The starting design is a minibinder of 89 residues, set against a DUF2493 domain-containing protein.

Target: MPTILVCGGREYDNRDRLYHVLDRLLLKVGRDDLVIVTGSQRKWHEAKRRFVGADFLAEEWAKEREIEYRGFPARWKSLKKKAGYERNTRMYQRSLPNGCIAFKGGAGTRMMCGIMIEYGITPWCIDWEYTPTPVSHRTALERSEGDNPYFTPT

Starting design: GKYTEKAKISGTENGIEYKATLYHNEDTDRFLLIVKDEDGKIYKIYATPIEDGDDFDYHIESEDDDPAIYDIMVVVYPELKKWLKENYQ

Predicted structure:
């Protein structure tokens, strides 16, 4: 059963692009076989009067398409700096995803991509390119030509 | 942990009055909003402060997916934002 981790920016708001990408994934995998994993981040955008974020949009997509999803919200205790890292590590360890789709984001998205690469999963970065740290640069290059068996971005 | 009351919030959005009580768990910094509309329906919203670049914002969770949650956020978010400014700025 394909388990696909979806990550991206907390302010990612391109619903149509995300829906297009995940709909193509669904066509390749089939609804009974696909599970989506997210960090369950949901940010209120005051000026837009709506929730935003790649995690939120992916979960809304899964609800609308009746696709199984698992959310891993951060475990914040008095705003501990490591809560995001702990959540991202737990996402991998508890879900053991087969693939990763990464929508444009910031440092947290790059951290999740680095974790996936370290576990041998090349993220499909939608409309952006992952640049690894100097220590992990060679490993990322060696894996950059691999195909995602469940999705070809357009 | 233990939630303690910090504020009461009221407001009207799209013609519906909402009354909310803001609770804070000092052990986790998590906030709970218990919101009641004029028909007596109760909504529970959790807000957790998180780092957002050089600043702070909230991760928002709700017990249900009622569209009213959007109107409720318009009513309650200013008080949540005020709390962040007073305690993390």
């Amino acid at each position: 059963m394909p388990t696909i981790l979806v990550c991206g920016g907390r302010e990612y708001d391109n619903r149509d692009r995300l829906y297009h990408v995940l709909d193509r994934l669904l066509l390749k995998v089939g609804r009974d076989d696909l599970v989506i994993v997210t960090g369950s981040q949901r940010k209120w955008h005051e000026a837009k009067r709506r929730f935003v974020g790649a995690d939120f949009l992916a979960e809304e997509w899964a609800k609308e398409r009746e696709i199984e999803y698992r959310g891993f919200p951060a475990r914040w205790k008095s705003l501990k700096k490591k809560a995001g890292y702990e959540r991202n590590t737990r996402m991998y360890q508890r879900s053991l995803p087969n693939g990763c789709i990464a929508f444009k984001g910031g440092a947290g998205t790059r951290m999740m991509c680095g974790i996936m690469i370290e576990y041998g999963i090349t993220p499909w970065c939608i409309d952006w390119e992952y640049t690894p740290t100097p220590v992990s640069h060679r490993t990322a290059l060696e894996r950059s030509e691999g195909d995602n068996p469940y999705f070809t971005p357009t | 942990g233990k939630y303690t009351e910090k504020a009461k919030i009221s407001g009207t959005e799209n013609g519906i009055e909402y009354k909310a009580t803001l609770y804070h768990n000092e052990d986790t910094d998590r906030f709970l909003l218990i919101v009641k509309d004029e028909d007596g329906k109760i909504y529970k919203i959790y807000a957790t402060p998180i780092e957002d670049g050089d600043d702070f914002d909230y991760h928002i969770e709700s017990e249900d997916d009622d569209p009213a949650i959007y109107d409720i956020m318009v009513v309650v978010y200013p008080e949540l934002k005020k709390w962040l400014k007073e305690n993390y700025q």

The binder's fifth strand and the following loop lie along target Q41, R42 and K43. Its helix rests I69, Y70, M73, V74 and Y77 on a patch built around target W44 and F51. Elsewhere, binder E13 pairs with target R49, and binder D52 with target R10 and K43.

Every structure and outcome here comes from computation, and none from experiment. Each step makes one or more swaps in the template, the best design so far, and is compared with it.

## Step 1: D27E

Binder D27, in a loop, only grazes target K77. What does a longer acid do in D27E?

Result: The swap is predicted to be neutral, and the template stays. E27 still only grazes K77, so the extra reach appears to offer little.

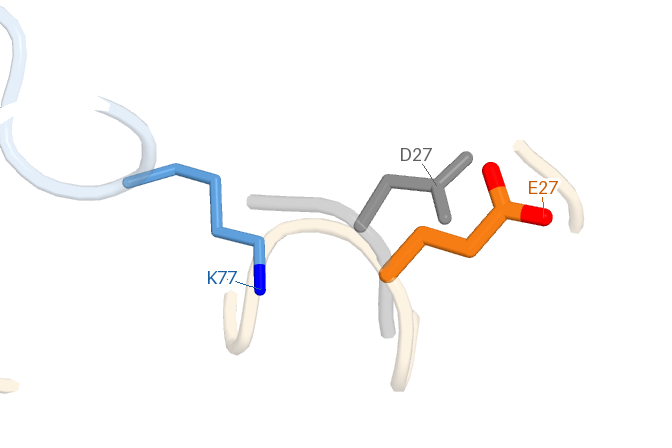
D27E beside target K77, with the old side chain in gray, the new one in orange and target residues in blue. Dashes in these pictures mark polar contacts in a single prediction; the text goes by what most predictions agree on, which may be fewer bonds.

## Step 2: Y70D

On the helix, binder Y70 lies against target W44, R50 and F51. What happens when Y70D trades this ring for a small acid?

Result: The variant outperforms the template in silico and replaces it. D70 keeps only the W44 contact, and the binder shifts. Binder D29, E51 and D57 now meet target K77, W76 and Q41, respectively, while I50 leaves W76 and E51 loses its hydrogen bond to R10. A smaller side chain may let the binder settle differently. An acid may also suit this arginine-rich neighborhood, although D70 shows no salt bridge.

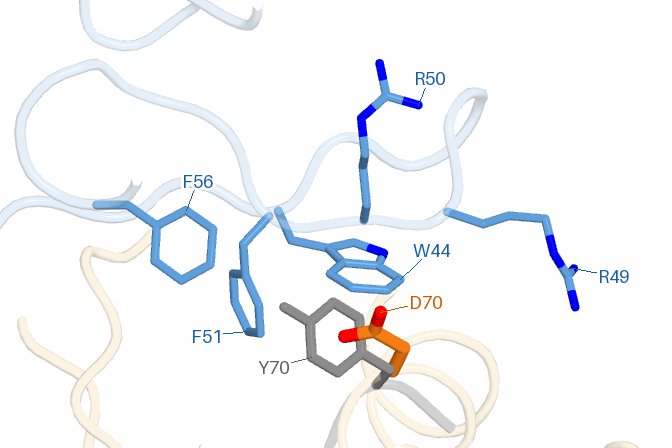
Y70D among target W44, R49, R50, F51 and F56.

## Step 3: Y58F

Binder Y58, on the fifth strand, shares a backbone hydrogen bond with target R42 and packs against R42, W44 and F51. How does Y58F, which removes just the hydroxyl, fare?

Result: It ranks worse and is set aside. The binder moves, and F58 merely brushes R42, without the backbone bond or the aromatic contacts. Tyrosine seems to help seat this strand, though the contacts do not reveal what its hydroxyl does.

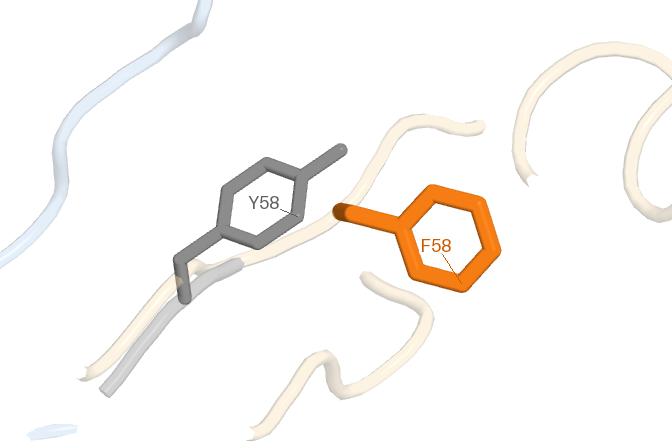
Y58F, with the old binder laid onto the new pose and no target residue near enough to draw.

## Step 4: I16K + E17K + D65E

Binder I16 and E17, on the second strand, have no lasting contact with the target. Loop residue D65 sits near the like charge of target E60. What comes of I16K + E17K + D65E?

Result: The set is predicted to be beneficial, and all three swaps enter the template. Neither lysine engages the target. E65 remains near E60 but forms salt bridges with R42 and K63 and packs against K63. Binder D55 and D57 also pair with target K43 and R10, respectively. The added charge pairing may help, but no single swap can take the credit.

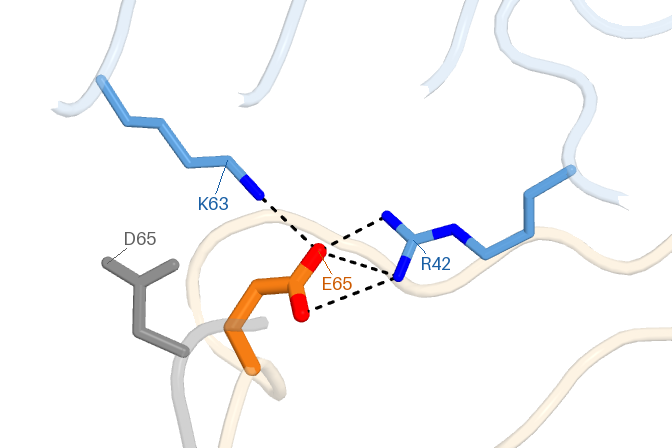
D65E near target R42 and K63, with the old binder laid onto the new pose.

## Step 5: I50T

Binder I50, in a loop, leans on target R10. How does the smaller, polar side chain of I50T change things?

Result: I50T is predicted to stabilize the complex and joins the template. T50 hardly touches R10, which now forms a salt bridge with binder D55 and a hydrogen bond with the backbone of binder F56. Removing hydrophobic bulk plausibly frees the arginine to reach polar partners.

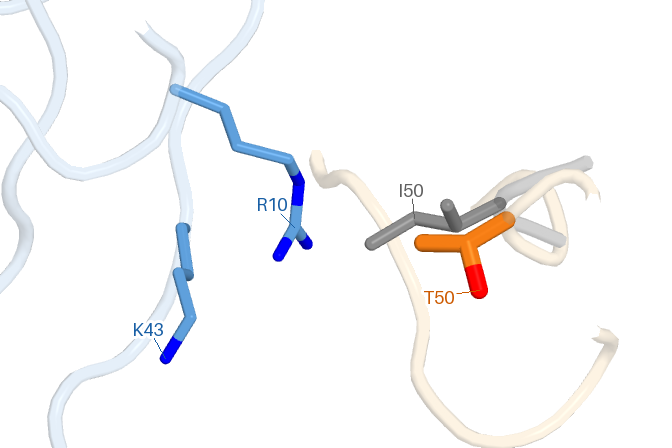
I50T beside target R10 and K43.

## Step 6: P49I

Binder P49, on the fourth strand, holds no persistent target contact in the template. Does P49I make a difference?

Result: The two rank about equally, so proline stays. I49 brushes target W76, and binder T48 gains a hydrogen bond to that tryptophan. These additions seem too marginal to matter.

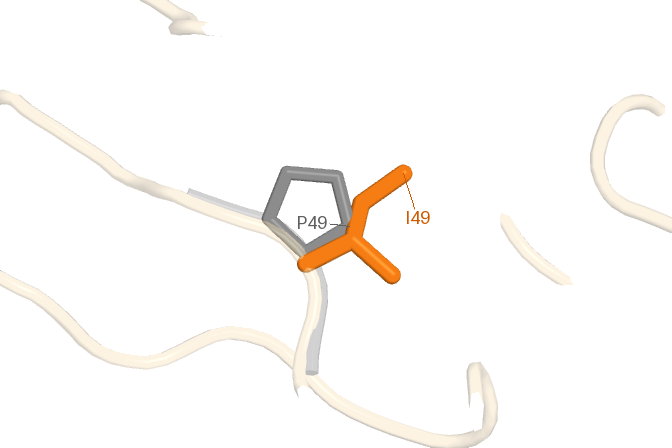
P49I, with no target residue near enough to draw.

## Step 7: P49I + Y58F + D70N

Binder P49 is clear of the target, Y58 bonds to the R42 backbone and rests on W44 and F51, and D70 touches W44. How does P49I + Y58F + D70N compare?

Result: It is predicted to be strongly deleterious and is dropped. In a shifted pose, I49 engages W76 and N70 still meets W44, but F58 only skims R42 and K43. Target R10 loses its bonds to binder D55 and F56. Y58F is a likely contributor, given step 3, although the lost charge at position 70 or the combination itself may add to the cost.

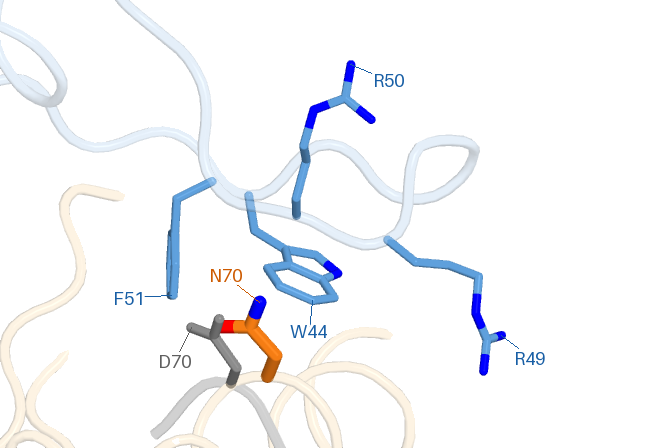
D70N among target W44, R49, R50 and F51.

## Step 8: M73L

From the helix, binder M73 packs against target W44 and F51. What does the branched side chain of M73L do here?

Result: The prediction is essentially unchanged, and methionine is retained. L73 contacts the same rings, suggesting that either hydrophobic side chain can cover this patch.

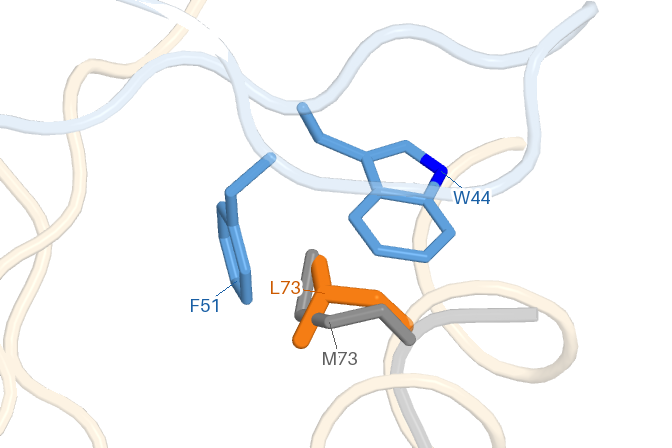
M73L against target W44 and F51.

## Step 9: Y58D + Y77I + P78K

Binder Y58 holds the R42 backbone and touches W44 and F51. On the helix, Y77 lies against target W44 and E46, and P78 grazes E46. What follows from Y58D + Y77I + P78K?

Result: The variant underperforms badly in silico, and the template stands. The binder cannot be placed reliably, so there are no new contacts to read. Stripping both tyrosines from W44 is a plausible cause, but the swaps cannot be judged separately.

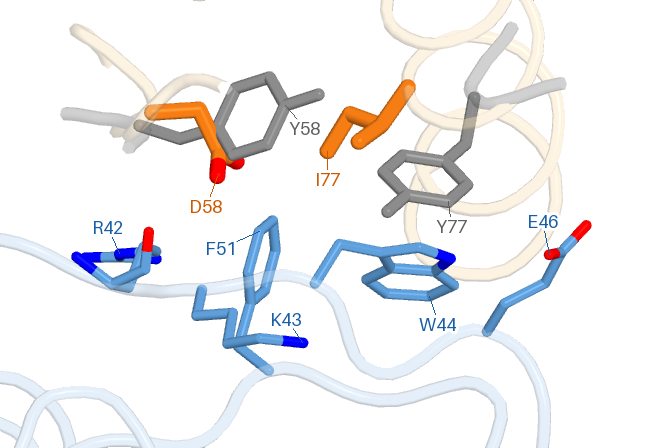
Y58D and Y77I, laid onto the earlier pose, near target R42, K43, W44, E46 and F51.

## Step 10: D27E + H59N + E65D

Binder D27 now has no stable target contact. H59, on the fifth strand, hydrogen-bonds to target S40, including its backbone, and touches P73. E65 pairs with R42 and K63. Where does D27E + H59N + E65D rank?

Result: It comes out about level and is not adopted. E27 remains free, N59 reproduces the histidine's contacts, and D65 keeps the salt bridges while losing the packing on K63. Each replacement apparently preserves the chemistry that counts.

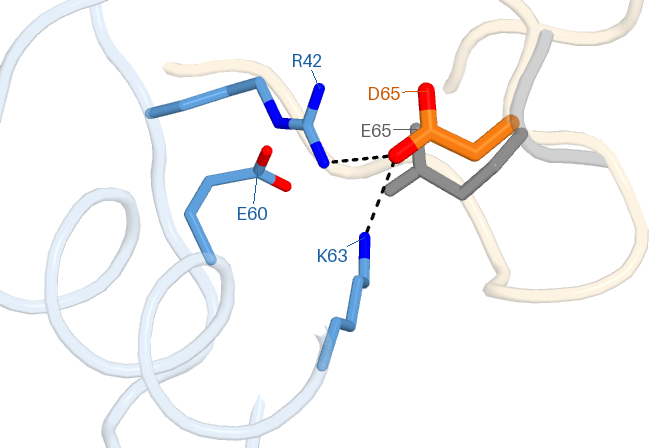
E65D among target R42, E60 and K63.

## Step 11: E65D

Binder E65 bridges target R42 and K63, packs against K63 and lies near E60. What does E65D do alone?

Result: It is predicted to be neutral, so E65 remains. Aspartate makes the same salt bridges without the packing. Length seems unimportant in this template, which cautions against crediting the gain in step 4 to D65E alone.

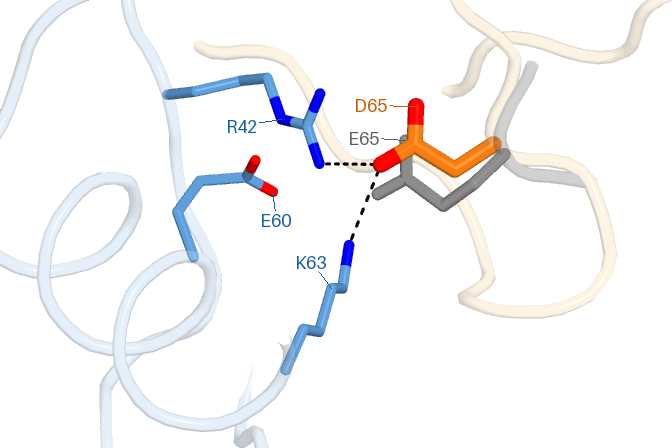
E65D with target R42, E60 and K63.

## Step 12: D55R

Binder D55, in the loop before the fifth strand, forms a salt bridge with target R10. What is the effect of reversing its charge with D55R?

Result: The swap is predicted to destabilize the complex severely and is rejected. R55 lies against R10 and K43, placing positive charge beside positive charge. The binder shifts, and its F56 and D57 lose their bonds to R10, despite new contacts forming elsewhere. The lost pairing and added repulsion probably unsettle this whole region.

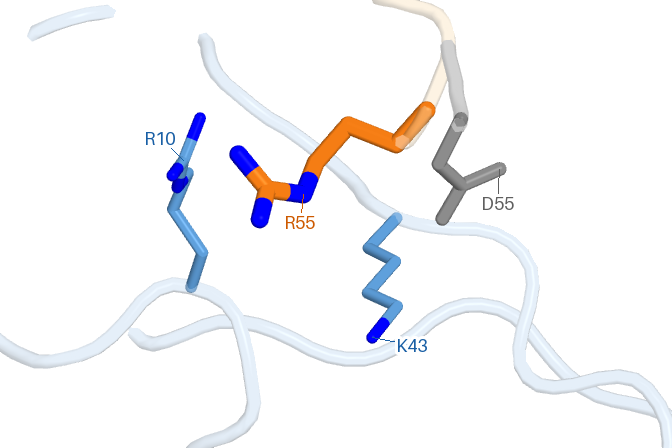
D55R beside target R10 and K43.

## Step 13: D29I + D55Y + Y77R

Binder D29, on the third strand, touches target K77. Binder D55 pairs with R10, and binder Y77 rests on W44 and E46. How does the design respond to D29I + D55Y + Y77R?

Result: It ranks far worse, with no dependable placement on the target, and is discarded. Losing the acid at position 55 fits step 12, and losing the ring at position 77 echoes step 9, but neither is isolated here.

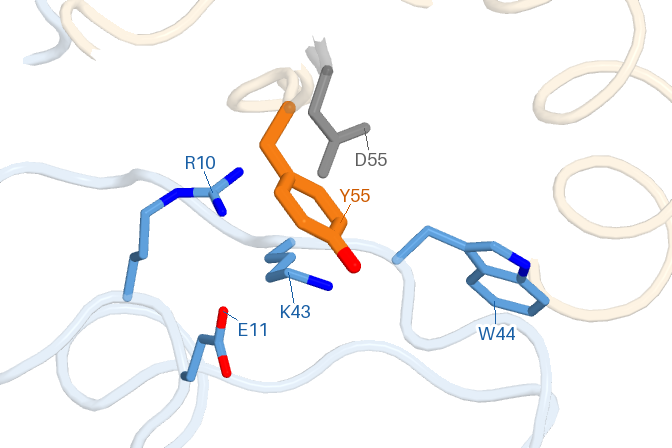
D55Y, laid onto the earlier pose, near target R10, E11, K43 and W44.

## Step 14: D27H

Loop residue D27 of the binder makes no lasting target contact. What does a histidine ring bring in D27H?

Result: The ranking hardly moves, and the template is kept. H27 lightly touches target K77 and S78. As with glutamate, the side chain seems too peripheral to influence the interface.

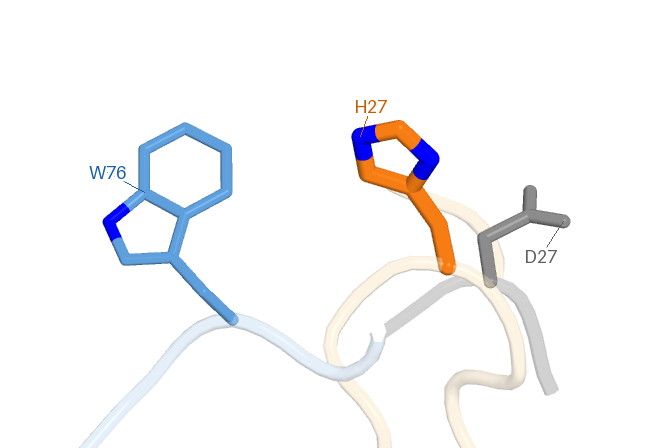
D27H near target W76.

## Step 15: E65F

Binder E65 pairs with target R42 and K63, but also sits close to the negative E60. How does an uncharged ring fare in E65F?

Result: E65F underperforms in silico and is not kept. F65 packs against E60 and K63, but the salt bridges are gone. Farther away, binder D55 and F56 release R10, and H59 loses its bond to the S40 backbone. Since either acid serves here, charge pairing likely outweighs any relief of repulsion from E60.

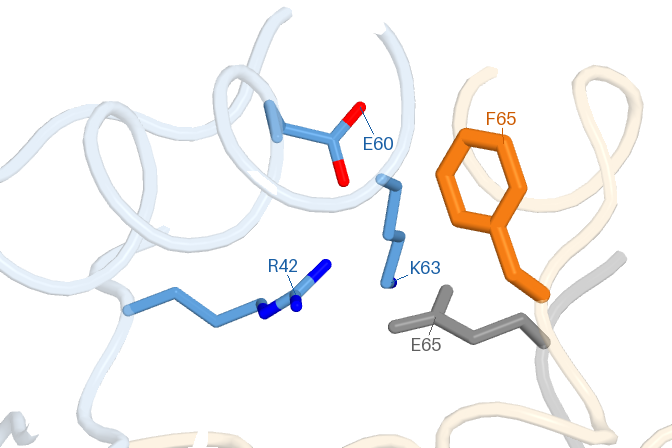
E65F among target R42, E60 and K63.

## What this target wants

The best design is the template from step 5, carrying I16K + E17K + I50T + D65E + Y70D. It ranks far better than the start, and its interface is predicted with confidence.

Final design: GKYTEKAKISGTENGKKYKATLYHNEDTDRFLLIVKDEDGKIYKIYATPTEDGDDFDYHIESEDEDPAIDDIMVVVYPELKKWLKENYQ

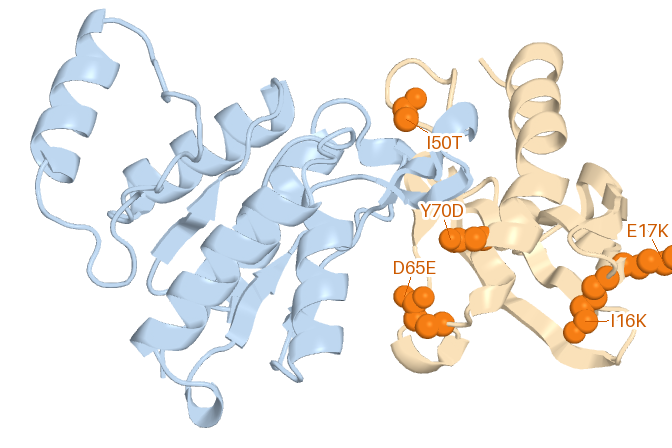
The final complex, with the target in pale blue, the binder in pale orange and side chains that differ from the start as orange spheres.

The predictions favor a binder that covers target W44 and F51 with hydrophobic side chains and meets the nearby positive charges with acids. Binder Y58, I69, M73, V74 and Y77 cover the aromatic patch. Tyrosine is preferred at position 58, where the backbone also bonds to target R42. Leucine serves as well as methionine at 73, while Y77 was replaced only alongside other swaps. Aspartate is favored over tyrosine at 70.

On the polar side, binder D55 and D57 pair with target R10, apparently helped by the small threonine at 50. Position 65 favors either acid, facing target R42 and K63. Position 59 bonds to target S40 with histidine or, in the one combination tried, asparagine. Binder positions 27 and 49 tolerate the single swaps tested. The predictions argue against a positive charge at 55, phenylalanine at 58 or 65, and removing several of these interface side chains at once.